# Substitutions in a minibinder for the myosin-VIIb FERM domain

The target is the FERM domain of human unconventional myosin-VIIb.

Target sequence: ICHKIYFPNDTSEMLEVVANTRVRDVCDSIATRLQLASWEGCSLFIKISDKVISQKEGDFFFDSLREVSDWVKKNKPQKEGAPVTLPYQVYFMRKLWLNISPGKDVNADTILHYHQELPKYLRGFHKCSREDAIHLAGLIYKAQFNNDRSQLASVPKILRELVPENLTRLMSSEEWKKSILLAYDKHKDKTVEEAKVAFLKWICRWPTFGSAFFEVKQTSEPSYPDVILIAINRHGVLLIHPKTKDLLTTYPFTKISSWSSGSTYFHMALGSLGRGSRLLCETSLGYKMDDLLTSYVQQLLSAM

Starting binder sequence: MRLFMFLLVNSEEFEKAYDETVEEFAENFLDDEEEKREFREKMEKMKKKLLELGKEGELFVFVTYGDGKVTYKYFKVN

Modelled complex:
Amino acid sequence: ICHKIYFPNDTSEMLEVVANTRVRDVCDSIATRLQLASWEGCSLFIKISDKVISQKEGDFFFDSLREVSDWVKKNKPQKEGAPVTLPYQVYFMRKLWLNISPGKDVNADTILHYHQELPKYLRGFHKCSREDAIHLAGLIYKAQFNNDRSQLASVPKILRELVPENLTRLMSSEEWKKSILLAYDKHKDKTVEEAKVAFLKWICRWPTFGSAFFEVKQTSEPSYPDVILIAINRHGVLLIHPKTKDLLTTYPFTKISSWSSGSTYFHMALGSLGRGSRLLCETSLGYKMDDLLTSYVQQLLSAM
Amino acid sequence: MRLFMFLLVNSEEFEKAYDETVEEFAENFLDDEEEKREFREKMEKMKKKLLELGKEGELFVFVTYGDGKVTYKYFKVN
């Protein structure tokens, strides 16, 4: 049958999937259709109910989908007469950001990476100066409106689409507009695709580039705030101050000896010898944290 | 409930780290006494298997526990 697969840039493709089609077969077809250099580190994700769950590349597509659906149903309240099937969508996205260099695969950058990174940037998860925000807003404006300068009048109304939400109050909306105009004019010779790549090249220097971010509650480290931001990315696990976005500490994968999760928690043992510290996080997203951490560790080990 | 361990086998610290992780998980994150006992038994069998594998040289092991199953993967150290 034909199945719809969505991409972060709000496009989709219809792909033929049969009973013995593996997840990797779908990923191969997508890489061909999107003209990607490689799909390594990408995955199919099932968005179902309030969950986003990656599929394993070696599994049969429909078996994996059924397993995920059954898992989600097991964790939901039952209603009499409720439908047996849950609505879902399948996305193709980057999961693991190892060895990603913006500009190396422009199709991956413009279809996937930019559209995955932009929402996280705008949510204010990165440590970002006002000057960086002005520069990047110019690139975002170019990527969205190309050469249409008439939309600059709308900048005060759409400021949250151009500037991280935690920085919008650093200047008035008119001061933002003036600064963004100047920044945009520096990029008038770029294509839309070049602007998206330039955005990625700018932020890829940040220690939090390519992260999944998790806001969690913890009491394990009394010197840290009760609520912290955790980033999981190609560097390991980063603990981040929720207001200033400063790095509190970083744990490379080699410094994480064990981790566990349940429906209400995520737990890590930090240090290679069992004498390290422990971090217990209150979160409903432990399933995503453990899957992502495990996937990075497994990918790194397979490259040895 | 899921548990993951990434450890170097045949270090003096391996058995201590393994045993501490197993006991910590059982006591803090499993509720049922029968489940704790079955978990400890499975993990003890796994530890013995990993130690046997490590006799031929140093190994990194990646051990997973979930849904009542224990699996492992190992990588030789050069």
């Amino acid at each position: 049958i034909c199945h719809k697969i969505y991409f972060p840039n709000d496009t989709s493709e219809m792909l033929e999937v049969v009973a013995n089609t593996r997840v990797r077969d779908v990923c191969d077809s997508i890489a061909t259709r999107l003209q990607l250099a490689s799909w390594e580190g990408c995955s199919l994700f099932i968005k179902i109910s309030d969950k986003v769950i990656s599929q394993k590349e070696g599994d049969f597509f429909f078996d994996s989908l059924r397993e995920v659906s059954d898992w989600v149903k097991k964790n939901k309240p039952q209603k009499e007469g409720a439908p047996v099937t849950l609505p879902y969508q399948v996305y193709f996205m980057r999961k693991l950001w190892l060895n990603i260099s913006p500009g190396k695969d422009v199709n991956a950058d413009t279809i996937l990476h930019y559209h995955q990174e932009l929402p996280k940037y705008l949510r204010g998860f990165h440590k970002c100066s006002r000057e960086d925000a002005i520069h990047l807003a110019g690139l975002i404006y170019k990527a969205q409106f190309n050469n249409d300068r008439s939309q600059l009048a709308s900048v005060p109304k759409i400021l949250r689409e151009l500037v991280p939400e935690n920085l919008t109050r650093l200047m008035s909306s008119e001061e933002w507009k003036k600064s963004i105009l100047l920044a945009y004019d520096k990029h008038k010779d770029k294509t839309v695709e070049e602007a998206k790549v330039a955005f990625l090249k700018w932020i890829c220097r940040w220690p939090t580039f390519g992260s999944a971010f998790f806001e969690v509650k913890q009491t394990s480290e009394p010197s840290y705030p009760d609520v912290i931001l955790i980033a999981i990315n190609r560097h390991g696990v980063l603990l981040i101050h929720p207001k200033t976005k400063d790095l509190l500490t970083t744990y490379p994968f080699t410094k994480i000896s064990s981790w566990s999760s349940g429906s209400t928690y995520f737990h890590m043992a930090l240090g290679s010898l069992g004498r390290g510290s422990r971090l217990l996080c209150e979160t409903s997203l432990g399933y995503k944290m453990d899957d992502l951490l495990t996937s990075y560790v497994q990918q790194l080990l397979s490259a040895m | 409930m899921r548990l993951f361990m990434f450890l170097l086998v045949n270090s003096e610290e391996f058995e201590k780290a393994y045993d501490e992780t197993v006991e910590e998980f059982a006591e803090n994150f499993l509720d049922d006494e029968e489940e704790k006992r079955e978990f400890r038994e499975k993990m003890e069998k796994m530890k013995k298997k990993l130690l046997e594998l490590g006799k031929e040289g140093e190994l990194f092991v990646f051990v997973t526990y979930g849904d009542g199953k224990v699996t492992y993967k190992y990588f030789k150290v050069n």

All structures and effects on binding described here are computed predictions, not measured results.

Design 1. Q: Binder R2, in the first strand, shares a backbone hydrogen bond with target S261 and a salt bridge with D290. Binder F29, in the helix, rests against target Y265, H267 and L280. What does R2L/F29L do to the binder's affinity? A: It sharply lowers predicted affinity, so the starting design stays. The variant cannot be placed reliably on the target. Losing the positive charge, the aromatic ring or both could be responsible.

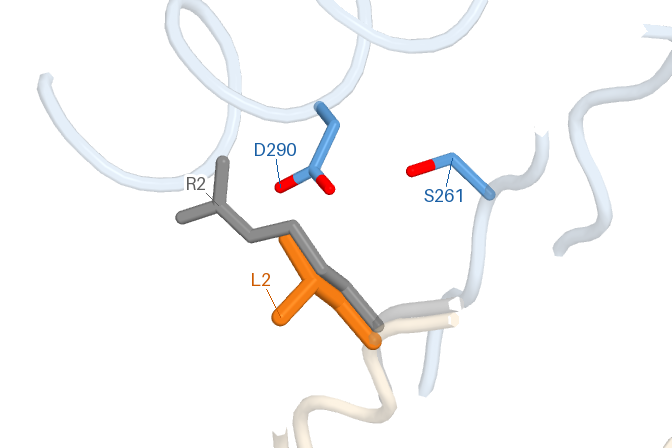
R2L is shown near target S261 and D290, with the old side chain in gray, the new one in orange and target residues in blue. The close-ups each come from a single predicted structure, whose polar contacts are dashed; only those that persist from model to model count as bonds in the text.

Design 2. Q: Binder A17, in the helix, sits against target L273. Can you tell what A17N does to affinity? A: Predicted affinity falls steeply, and the substitution is dropped. No dependable bound arrangement emerges. A larger, polar amide probably fits poorly where a methyl group meets the target's leucine.

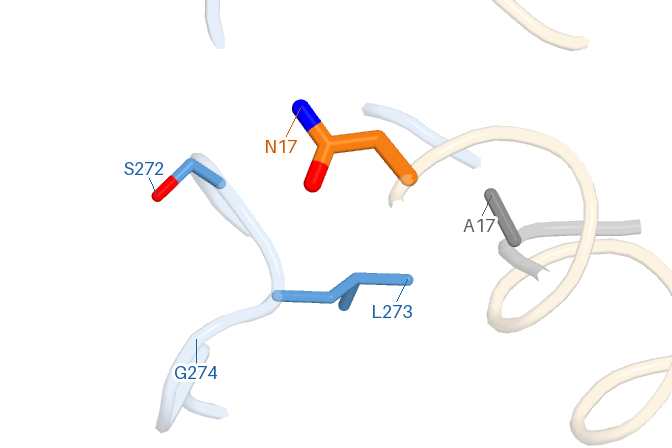
A17N is shown with target S272, L273 and G274.

Design 3. Q: Binder M1, at the chain's tip, touches target Y265, while binder F29 meets Y265, H267 and L280. Where does M1L/F29W land relative to the best design so far? A: Far below it in the prediction, so neither substitution stays. Binder L1 still touches target Y265, and W29 keeps Y265 and L280 but loses H267. The larger ring may fit this patch badly, though the two effects cannot be separated.

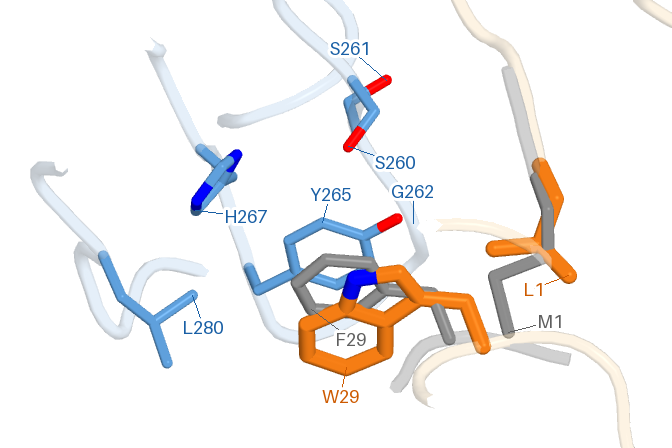
M1L/F29W is shown with target S260, S261, G262, Y265, H267 and L280.

Design 4. Q: Binder F75, in the third strand, leans on L301 in a target helix. What does F75M do to affinity? A: It greatly lowers modelled affinity and is set aside. Methionine finds no lasting contact with the target, and the binder sits differently. A long, flexible side chain may support the original arrangement poorly.

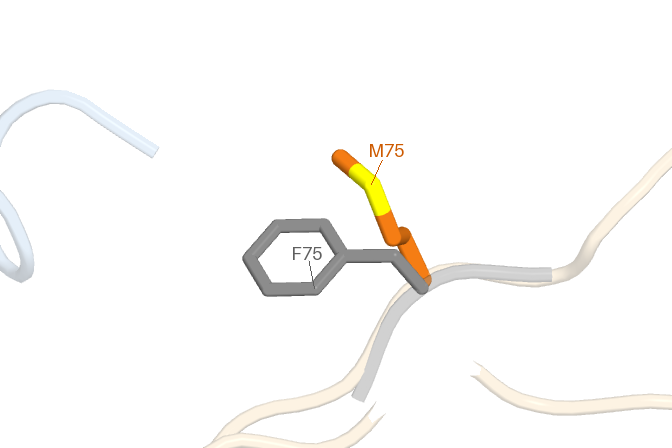
F75M is shown with the old binder laid onto the new pose, and no target residue is near enough to draw.

Design 5. Q: Binder F75 again begins against target L301. Can you tell what F75A does to affinity? A: Predicted affinity rises greatly, and F75A is carried forward. Alanine touches both L301 and M304 of the target. Binder F6 trades target L301 for F253 and W259, and binder F60 gains target M304. Since methionine fares so badly, small size is the likely advantage, letting neighbouring side chains settle against the target.

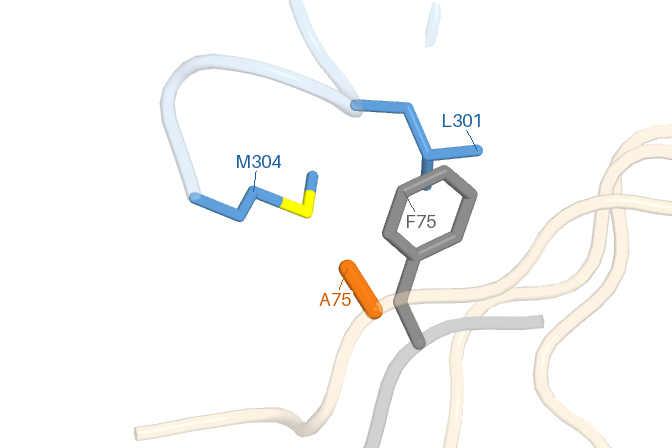
F75A is shown with target L301 and M304.

Design 6. Q: Binder T21, in the helix, only grazes target S258. Where does T21E land relative to the best design so far? A: Far below it in predicted binding, so threonine stays. Glutamate lies against target S258, hydrogen bonds to it and forms a salt bridge with R278. These gains do not explain the result. One possibility is that partly burying a charge costs more than the new bonds repay.

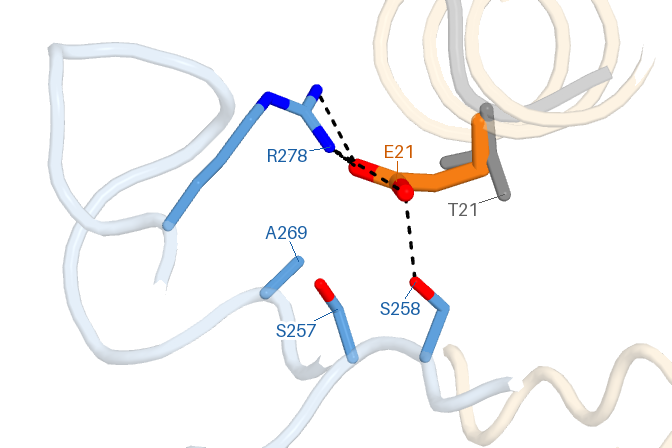
T21E is shown with target S257, S258, A269 and R278.

Design 7. Q: Binder F4, in the first strand, pairs its backbone with target W259 and touches W259, D290 and T294. Binder Y74, in the third strand, brushes target L301. What does F4N/Y74R do to affinity? A: Nothing meaningful in the prediction, and the pair is not kept. N4 retains the backbone pairing and packing with target W259, and adds hydrogen bonds to that residue's backbone and to D290. R74 has no persistent target contact, while binder F6 regains target L301. Polar bonds may compensate for lost aromatic packing, or the substitutions may offset each other.

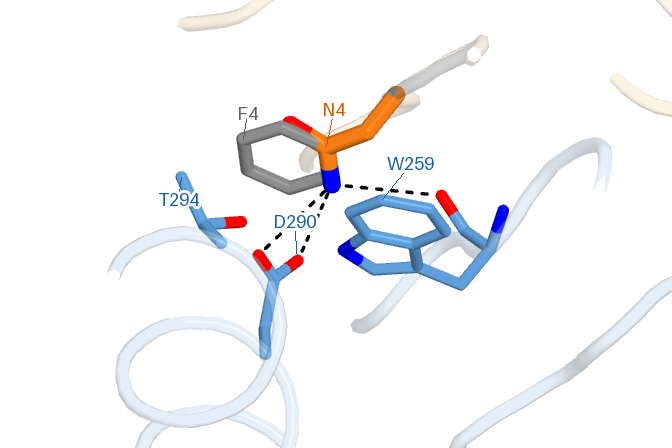
F4N is shown with target W259, D290 and T294.

Design 8. Q: Binder L3, in the first strand, makes only light contact with target W259 and S260. Can you tell what L3Y does to affinity? A: It lowers computed affinity by a wide margin, so leucine remains. Tyrosine does rest against target S260, and the contacts give no clear cause. Its bulk may disturb the pairing of the binder and target strands.

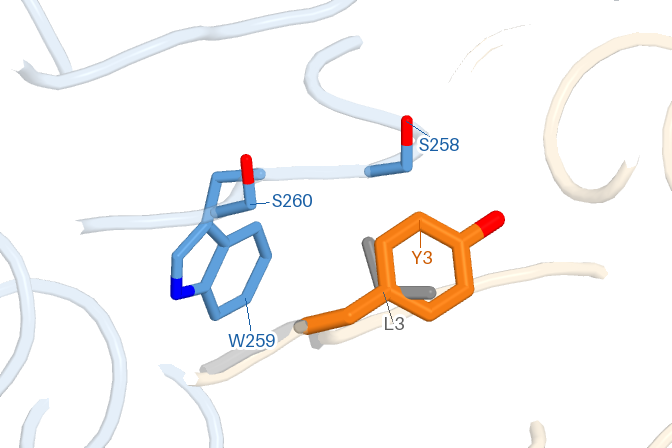
L3Y is shown with target S258, W259 and S260.

Design 9. Q: Binder L7, in the first strand, lies against target S257 and L273, and binder Y74 skims target L301. Where does L7S/Y74M land relative to the best design so far? A: It is predicted to fall far below and is discarded. Neither new residue holds a contact with the target, and binder A75 loses target L301. Removing leucine's nonpolar packing is a plausible cause, but Y74M may contribute.

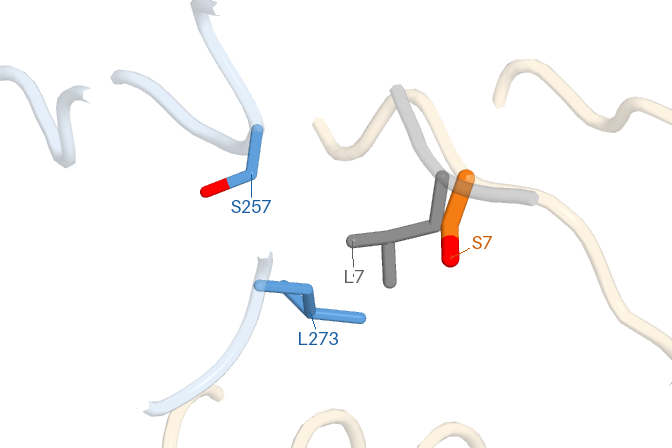
L7S is shown with target S257 and L273.

Design 10. Q: Binder F29 nestles against target Y265, H267 and L280. What does F29Y do to affinity? A: It sharply lowers predicted affinity, and phenylalanine stays. Tyrosine keeps only target Y265. The added hydroxyl probably keeps the ring from seating against H267 and L280, suggesting a patch with little tolerance for extra size or polarity.

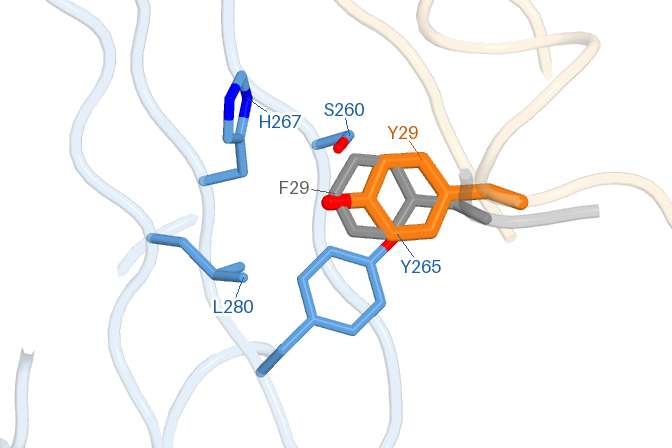
F29Y is shown with target S260, Y265, H267 and L280.

Design 11. Q: Binder F62, in the second strand, contacts target W259 and the target helix at T294, V297 and Q298. Can you tell what F62L does to affinity? A: It raises predicted affinity, so F62L joins F75A in the best design so far. Leucine keeps target W259, V297 and Q298 and exchanges T294 for L301. Binder F6 also regains target L301. A smaller, branched hydrophobic side chain seems to fit more comfortably along this helix.

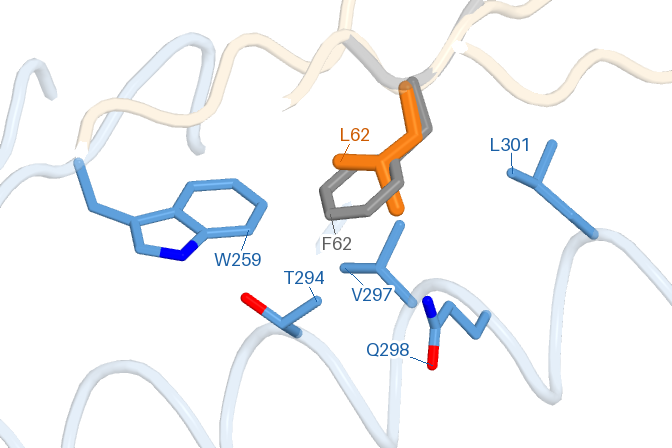
F62L is shown with target W259, T294, V297, Q298 and L301.

Design 12. Q: Binder R2 bonds to the backbone of target S261 and pairs its charge with D290, while binder F29 covers target Y265, H267 and L280. Where does R2A/F29V land relative to the best design so far? A: Far below it in modelled binding, and both are dropped. Its position on the target is too uncertain to read contacts from. As in design 1, the likely cause is removal of the salt bridge, the ring or both.

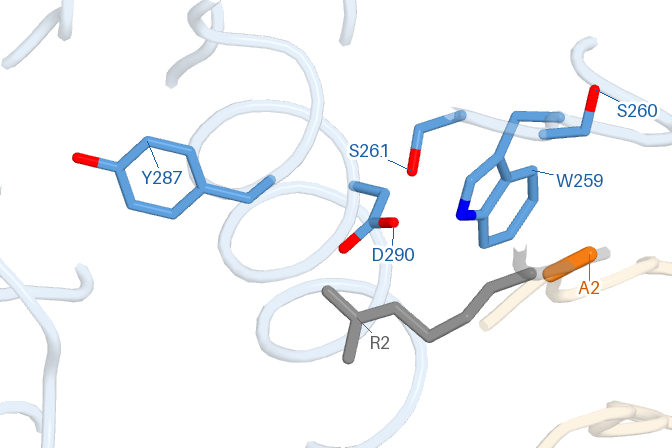
R2A is shown with target W259, S260, S261, Y287 and D290, with the variant laid onto the earlier design's pose.

Design 13. Q: Binder F25, in the helix, rests on target S260, and binder F60, in the second strand, on target M304. What does F25R/F60E do to affinity? A: Expected affinity drops steeply, so both phenylalanines stay. R25 hydrogen bonds to target S260, Y265 and H267 and lies against H267. E60 still touches target M304, while binder M1 loses target Y265. Placing charges where nonpolar rings sit probably costs more than these bonds return, though neither substitution is tested alone.

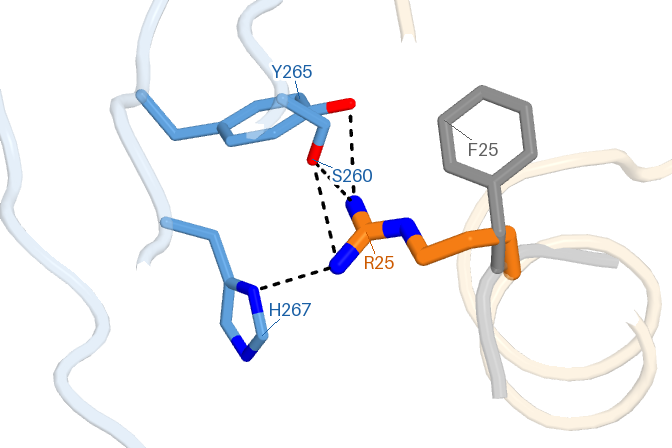
F25R is shown with target S260, Y265 and H267.

Design 14. Q: Binder R2 holds target S261 through its backbone and D290 through its charge. Can you tell what R2Q does to affinity? A: It lowers predicted affinity, so arginine is retained. Glutamine preserves the backbone hydrogen bond but loses the salt bridge, which suggests that the charge pair itself contributes.

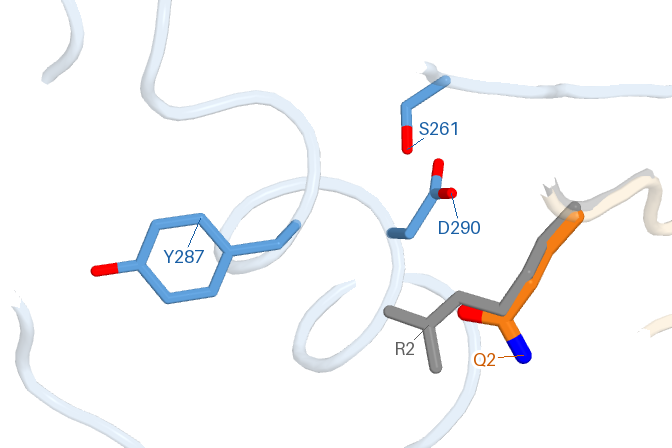
R2Q is shown with target S261, Y287 and D290.

Design 15. Q: Binder A17 sets its methyl group against target L273. Where does A17G land relative to the best design so far? A: About on par in the prediction, and alanine stays. Glycine makes only faint contact with target L273. Taken with A17N, this suggests that staying small matters more here than the methyl group's packing.

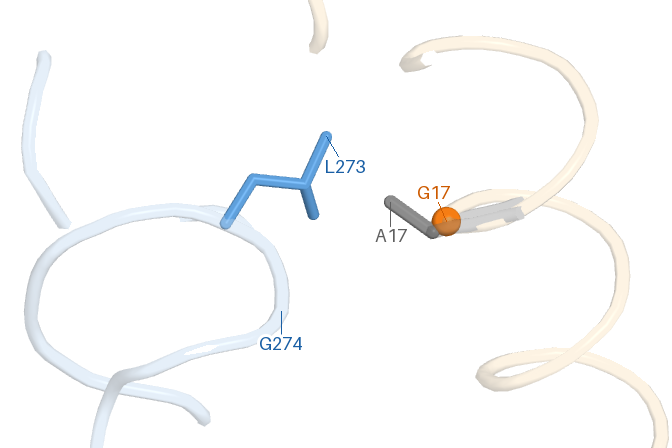
A17G is shown with target L273 and G274.

Design 16. Q: Binder E13, in the helix, also lies against target L273. What does E13V do to affinity? A: Predicted affinity holds about steady, and the substitution is not adopted. Valine gives up target L273 and just grazes G274, so the original contact probably contributes little.

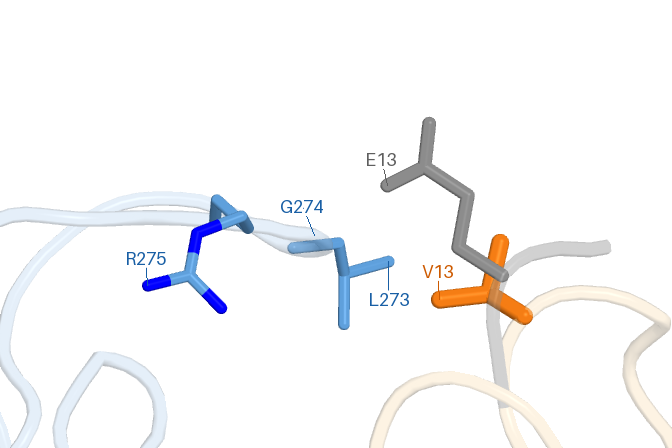
E13V is shown with target L273, G274 and R275.

Design 17. Q: Binder F4 pairs with the backbone of target W259 and touches W259, D290 and T294. Binder E20, in the helix, scarcely reaches target G274. Can you tell what F4N/E20H does to affinity? A: It raises predicted affinity, and both are kept. N4 preserves the pairing and packing with target W259 and again adds hydrogen bonds to its backbone and to D290. H20 lightly brushes target R278. Binder K73 gains a hydrogen bond to the backbone of target Q298, and binder M1 loses target Y265. The new polar bonds may help, but F4N cannot take sole credit: in design 7, with another partner and without F62L, the outcome is neutral.

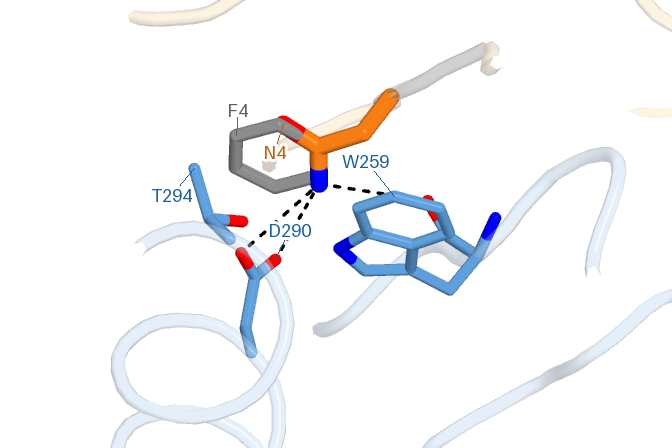
F4N is shown with target W259, D290 and T294.

Design 17 is the best overall. It carries F4N/E20H/F62L/F75A, is predicted to bind far better than the start, and has a confidently modelled interface.

Final binder sequence: MRLNMFLLVNSEEFEKAYDHTVEEFAENFLDDEEEKREFREKMEKMKKKLLELGKEGELFVLVTYGDGKVTYKYAKVN

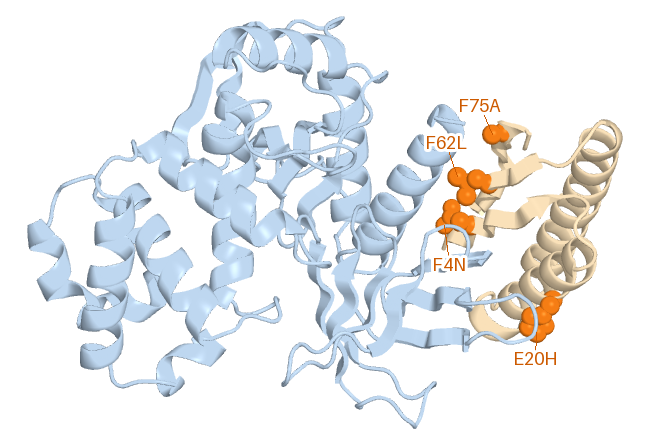
The whole final complex is shown with the target in pale blue, the binder in pale orange and the side chains that differ from the start as orange spheres.

Against this target, the predictions favor a binder strand that pairs through positions 2, 4 and 6 with the backbone of target S261, W259 and S257. Arginine is preferred at position 2, where it pairs with target D290. Position 4 accepts phenylalanine or a hydrogen-bonding asparagine. Binder F6, never substituted, fills a largely hydrophobic patch that includes target F253, W259, V297, L300 and L301.

Along the target helix, the predictions favor compact nonpolar side chains: leucine at binder position 62 and, especially, alanine at 75. On the binder's helix, they favor phenylalanine at 29, against target Y265, H267 and L280, and alanine or glycine at 17, beside target L273. Binder L7, F25 and F60 appear best left hydrophobic, although that evidence comes from paired substitutions. Position 13 seems more forgiving.

The predictions disfavor removing the binder's charge at position 2, and they disfavor tyrosine at 3 or 29, asparagine at 17, glutamate at 21 and methionine at 75. Extra hydrogen bonds or salt bridges are not enough to recommend a substitution, since designs 6 and 13 gain such bonds and are predicted to bind far worse.